# Designing a minibinder against a Rhodoferax diguanylate cyclase

How does a small protein hold a surface that is partly greasy and partly polar? This site on a diguanylate cyclase from Rhodoferax sp. presents hydrophobic side chains, scattered charges and a strand edge whose backbone is open to hydrogen bonding. A binder has to cover the nonpolar parts while finding partners for the polar groups it buries. All structures and binding effects here are computational predictions, with no experimental measurements behind them.

The target sequence, which may be one domain of the enzyme: MVCIALLDIDHFKRVNDVCGHSVGDRVLQEFASIAMGVVREGEVFARWGGEEFLWVMVGKNPDSAIHAVDRLRALVGPSACWATQPGWPVSFSAGVAPLDPREGIEQALRQADDALYRAKVAGRAQTLVH

The starting 85-residue binder: MLSEDEKLVLEAIDYIMKRYLKYLEKRGIDVSKLKFSSPSEDKLNPNSRWKVYLLPDGIRLIIERTPEGKNVIYFADKDGKLIPL

Here is the predicted structure of the unmutated complex.
């Protein structure tokens, strides 16, 4: 069973605007480094956009996919590297969808993107499932 | 023999790669001259470690299978720094 998650760093434009693009780049690099600690064998982790990442999770249903994303969330908040801007917390929003072989990756991405949008509208810093 | 999950992962990798290639074409890069290994054959080989495609201006498209078997796809500059899309 395969699930996908679209991950989007909250308020990343503000990080760049307030802290500068070199700090923004460090946030992206550290986020990716932390994520690699929870990505498992056979899974995929890919840069998807300027502040977006795609995670293909193997052997997971939607509930276990949320748990995996929550493990990542617990690690991201305390990272010291983005504390170069004192007291600036970094969080992310996520949308999860199952990858149904009958519907394919494009439909799963649309569903994950819709869930991600809903997570942002609902207040960010959370994971929603399609 | 590939499991159903492995087939889905390969389909996802293929889709991601096509999106990267489309992004490169939008930026004026002639992707027909790039050399890419097939992800399905190389990515499932437990001894496959690195696929790096050198692009104009020193940009690299990196498809990496880590020693732990994780698949990572991103753009990097000549120094290995991640590039925003």
């Amino acid at each position: 069973m395969v699930c996908i998650a679209l991950l989007d760093i909250d308020h990343f434009k503000r990080v760049n605007d307030v802290c500068g693009h070199s700090v923004g780049d460090r946030v992206l690099q550290e986020f990716a480094s932390i994520a690699m600690g929870v990505v498992r064998e056979g899974e995929v982790f890919a840069r998807w956009g300027g502040e977006e990442f795609l995670w293909v999770m193997v052997g997971k249903n939607p509930d276990s996919a949320i748990h995996a994303v929550d493990r990542l969330r617990a690690l991201v908040g305390p990272s010291a590297c983005w504390a170069t801007q004192p007291g600036w917390p970094v969080s992310f929003s996520a949308g999860v969808a199952p990858l149904d072989p009958r519907e394919g990756i494009e439909q799963a991405l649309r569903q994950a993107d819709d869930a991600l949008y809903r997570a942002k509208v609902a207040g960010r810093a959370q994971t929603l499932v399609h | 023999m590939l499991s159903e999950d492995e087939k889905l992962v390969l389909e996802a990798i293929d889709y991601i790669m096509k999106r990267y290639l489309k992004y490169l074409e939008k930026r004026g890069i002639d992707v027909s001259k790039l050399k890419f290994s097939s992800p399905s054959e190389d990515k499932l080989n437990p001894n496959s470690r690195w696929k790096v495609y050198l692009l104009p201006d020193g940009i690299r498209l990196i498809i990496e299978r880590t020693p732990e078997g994780k698949n990572v796809i991103y753009f990097a500059d000549k120094d290995g720094k991640l590039i925003p899309l």

The binder's first helix lies across target residues including V2, V44, W48 and I105. Its third strand pairs with the target backbone from G42 to R47, and the following loop reaches target Q29. Each mutant is compared with the baseline, the best design so far, which is initially this starting sequence.

1. What happens with K70N+L82A? The predicted effect is negative. On the binder's third strand, K70 packs against target M36 and V39 and hydrogen-bonds to their backbone. N70 loses M36, instead bonding to the backbone of V39 and E41 and touching V39 and R40. In the loop, A82 gives up leucine's contact with target Q29. Either shortened side chain could be responsible.

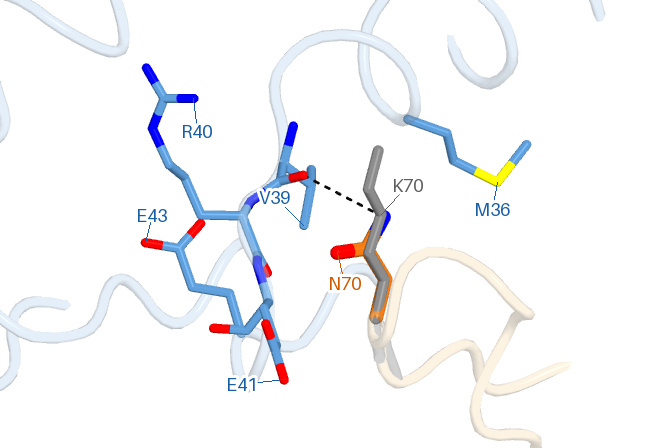
K70N near target M36, V39, R40 and E41, with the old side chain in gray, the new one in orange and target residues in blue. Here and below, any dashes link polar atoms that lie close in one sampled model; the text counts only contacts that most of the models share.

2. How does Y74E fare? Its predicted effect is negative. Binder Y74, also on the third strand, only grazes target R47, and glutamate forms no lasting contact despite that nearby positive charge. Binder N71 and P84 gain contacts, so the interface changes do not readily explain the setback.

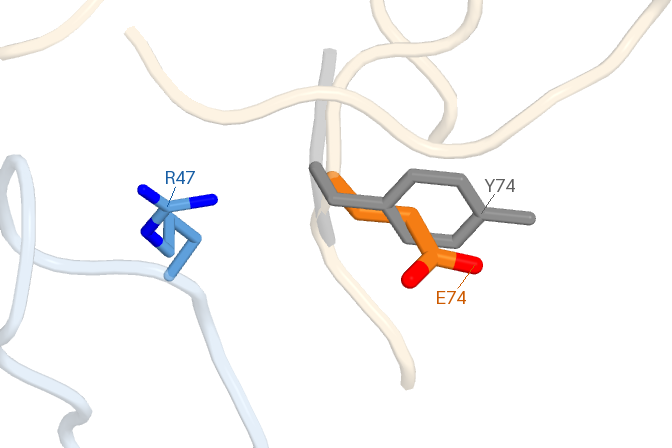
Y74E beside target R47.

3. What does L8Y+V9A do in the first helix? The predicted effect is strongly negative, and no reliable bound arrangement emerges. In the baseline, binder L8 nestles against target V2, L99 and P101, while V9 brushes G42, V44, V56 and V58. Tyrosine may crowd its patch, or alanine may leave a gap, but the pair cannot tell us which.

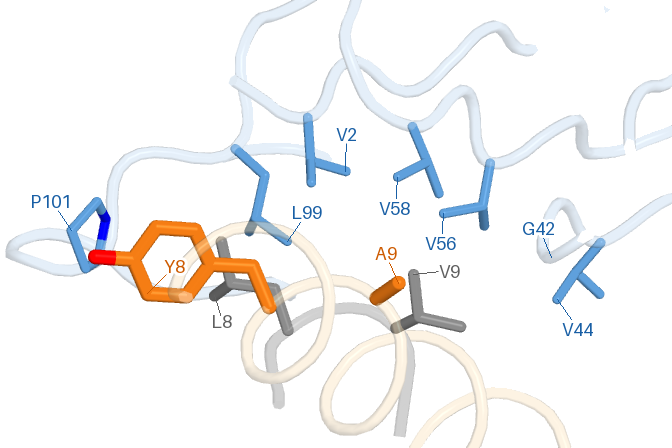
L8Y+V9A with target V2, V44, V56, V58, L99 and P101.

4. And L8I alone? The predicted effect is neutral. Isoleucine keeps the contacts with target V2, L99 and P101, and binder L85 picks up target W48. This patch appears to accept either branching pattern in a hydrocarbon side chain of this size.

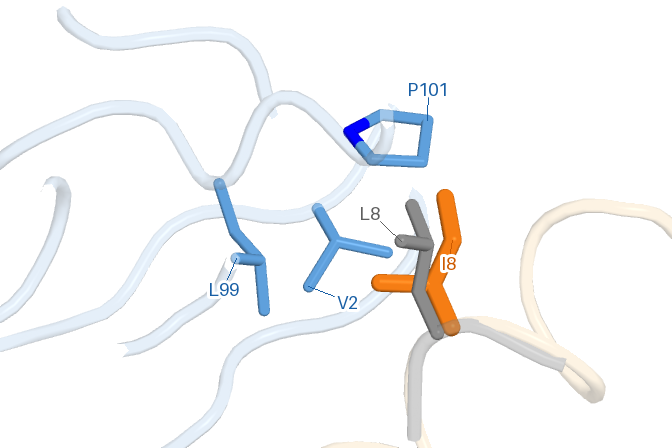
L8I against target V2, L99 and P101.

5. Does L61I, on the second strand, matter? It makes little predicted difference. Neither side chain has a steady contact with the target, although binder I73 now touches target A46. That is unsurprising for a conservative substitution away from the interface.

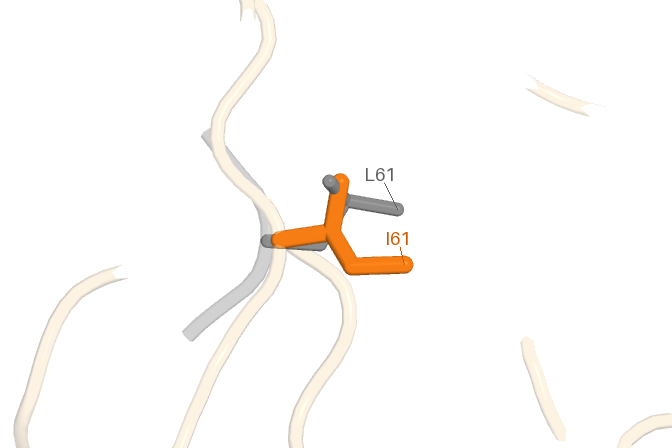
L61I, with no target residue close enough to be drawn.

6. What about L8E? Here the predicted effect is negative. Glutamate still reaches target V2 and P101 but loses L99, and a new contact between binder L85 and target W48 does not make up for it. Since isoleucine is tolerated, the likely cost is placing a charge against a nonpolar surface.

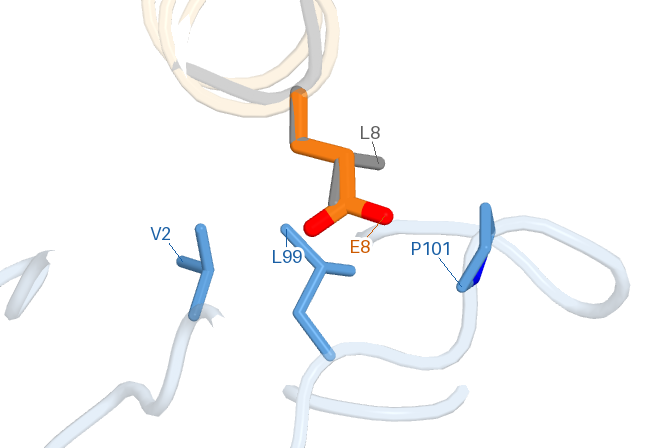
L8E among target V2, L99 and P101.

7. What comes of L82M in the loop? The predicted effect is essentially neutral. Methionine retains target Q29 and extends to R47 and F53. Its flexible chain touches more of the target, but touching more does not by itself improve a design.

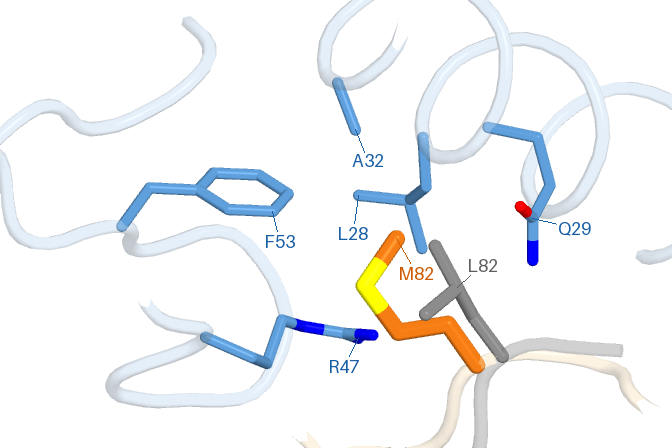
L82M with target Q29, R47 and F53.

8. How does the first helix respond to D5T? The prediction hardly changes. Threonine stays against target V2 and V58 but loses aspartate's packing with M1 and its hydrogen bond to that residue's backbone. Binder L85 again meets target W48. The bond to the target's chain end seems dispensable.

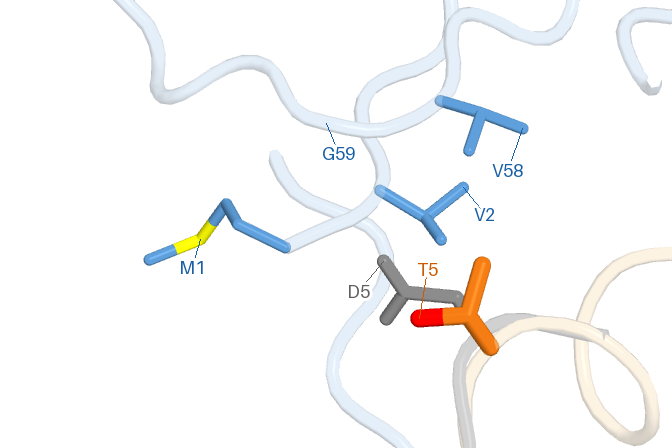
D5T near target M1, V2 and V58.

9. What does N71S do within the paired strand? The predicted effect is negative. Serine preserves the backbone pairing with target E43 and F45 and the packing against V44, and binder K70 gains target R40. What disappears is the hydrogen bond from the asparagine side chain to the E43 backbone. Serine is probably too short to supply it.

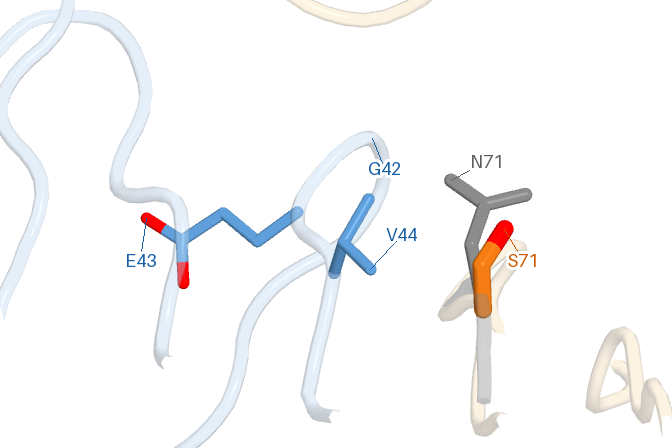
N71S alongside target G42, E43 and V44.

10. How does Y15W+I16V perform? This pair has a negative predicted effect. In the first helix, W15 keeps target I105, E106 and L109 but loses W48. The smaller V16 still touches W48 but no longer reaches A46 or L54, while binder A12 gains target V56. Poorer filling of this largely hydrophobic surface is plausible, though neither substitution is tested alone.

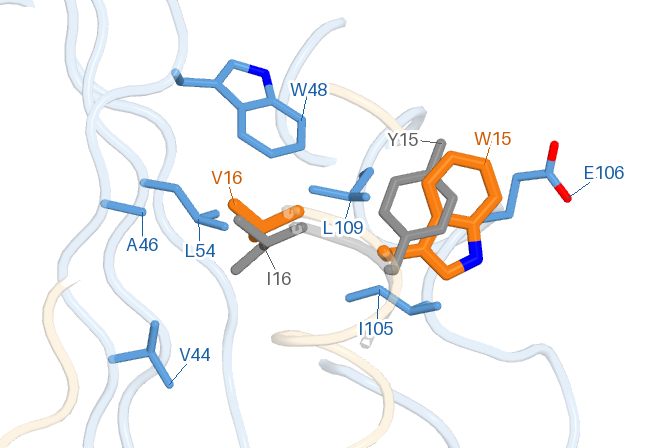
Y15W+I16V with target A46, W48, L54, I105, E106 and L109.

11. What if the substitution is Y15F? The predicted effect is neutral. Phenylalanine makes the same contacts as tyrosine, with target W48, I105, E106 and L109. The ring evidently does the packing, and the hydroxyl appears to add little.

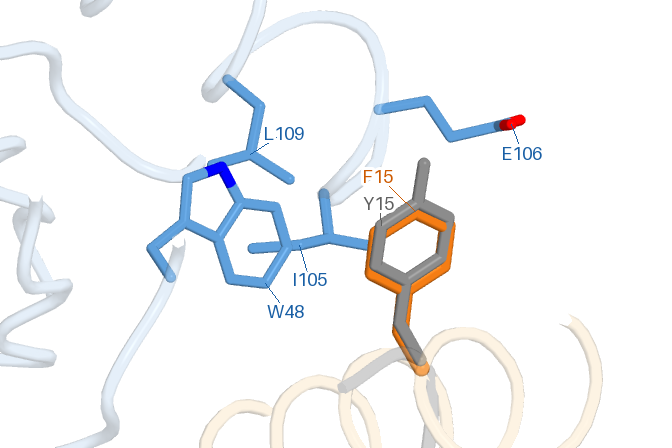
Y15F against target W48, I105, E106 and L109.

12. What does L82W bring to the loop? The predicted effect is positive, and this mutant becomes the baseline. Where leucine touches only target Q29, tryptophan lies against A32, F45, R47 and F53. A broad, rigid ring suits aromatic neighbors and an arginine, and may fill this spot more snugly than methionine does.

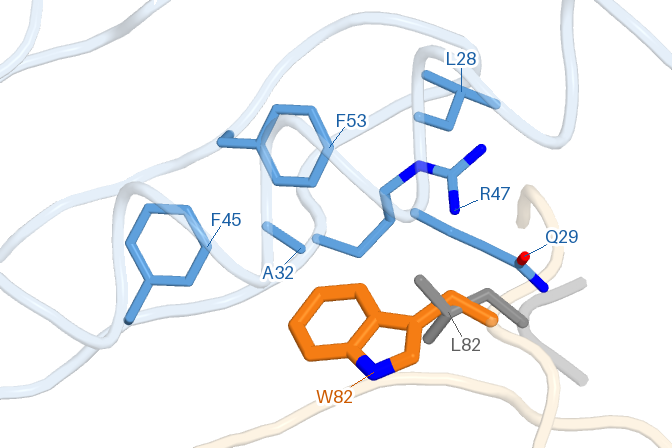
L82W among target A32, F45, R47 and F53.

13. With W82 in place, how does I13L+R19D fare? The predicted effect is negative. In the first helix, L13 keeps isoleucine's contact with target V44, and A12 gains target I105. D19 still touches target W48 but cannot donate the hydrogen bond that arginine makes to its backbone. That loss is the likelier cause, although I13L could contribute.

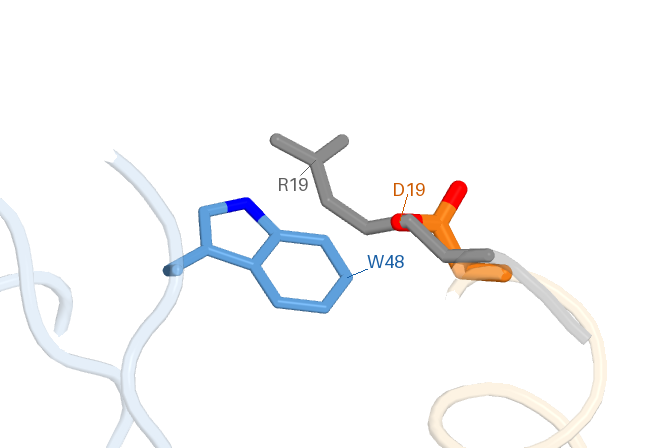
R19D beside target W48.

14. What is the result of I73L on the third strand? It has a positive predicted effect and joins W82 in the baseline. Leucine maintains the same backbone hydrogen bonds with target F45 and R47, while binder I16 loses contact with target W48. These contacts do not account for the gain.

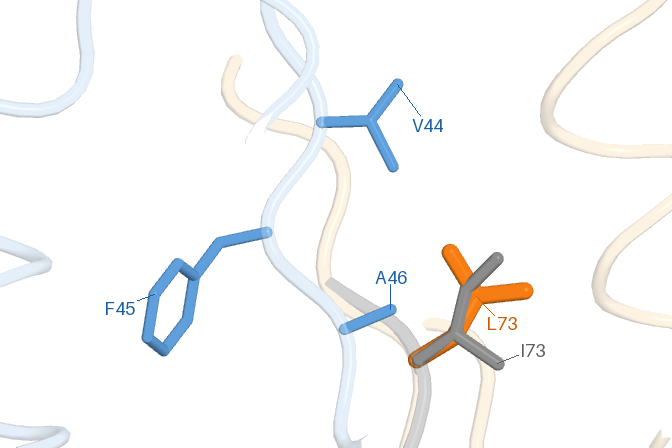
I73L next to target V44, F45 and A46.

15. What happens when W82E puts a charge in the loop? The predicted effect is negative. Glutamate touches target R47 and forms a salt bridge with it, but abandons A32, F45 and F53. Binder I83 loses its backbone hydrogen bond to R47 and binder K81 loses target Q29, while binder L85 gains target W48. On its own, the salt bridge apparently cannot replace what goes with the ring.

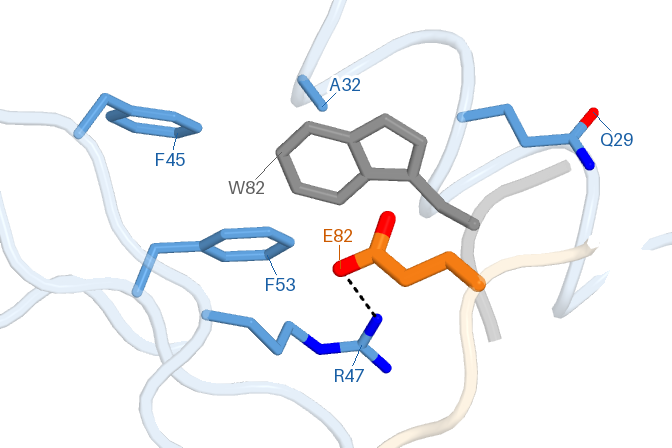
W82E with target A32, F45, R47 and F53.

16. And V72R+W82E? The predicted effect is positive, and both substitutions enter the baseline. E82 again pairs with target R47, and the I83 hydrogen bond is again lost. On the third strand, however, R72 keeps valine's contact with target M36 and extends to F45, which tryptophan had covered. Binder K81 also forms a salt bridge with target D25, and binder A12 touches target V56. Because W82E alone is unfavorable, V72R makes the difference here, perhaps by covering F45 with its long side chain. It is not tested without E82.

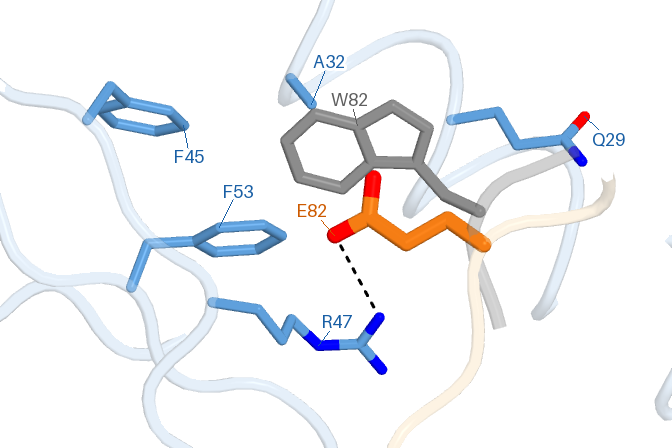
W82E, from the V72R+W82E mutant, with target A32, F45, R47 and F53.

That mutant is the best design overall, carrying V72R+I73L+L82E relative to the start. Its predicted improvement over the starting binder is large, and its interface is modelled with confidence.

The final sequence: MLSEDEKLVLEAIDYIMKRYLKYLEKRGIDVSKLKFSSPSEDKLNPNSRWKVYLLPDGIRLIIERTPEGKNRLYFADKDGKEIPL

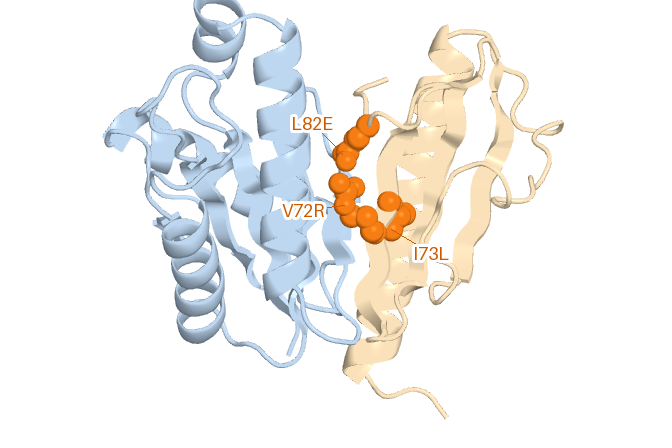
The final complex, with the target in pale blue, the binder in pale orange and side chains that differ from the start as orange spheres.

What does this target want from a binder? The predictions favor a strand, binder residues 69 to 73, paired with the target backbone from G42 to R47. Along it, they prefer asparagine to serine at 71, where the side chain bonds to target E43, and leucine to isoleucine at 73. K70 reaches target M36 and V39 and is best kept, as is Y74.

On the binder's helix, the predictions favor leucine or isoleucine at 8 for target V2, L99 and P101, and tyrosine or phenylalanine at 15 for W48, I105 and L109. Binder I16 covers target A46 and L54, while R19 and Y20 hydrogen-bond to the target backbone. The case for keeping V9, I16, R19 and K70 is tentative, since each is changed only in a pair.

Near target F45 and R47, the predictions favor either tryptophan at binder position 82 or, better still, glutamate there with arginine at 72. They argue against glutamate at 8 or 74, against shortening side chains that bond to the target backbone, and against trading W82 for a salt bridge alone.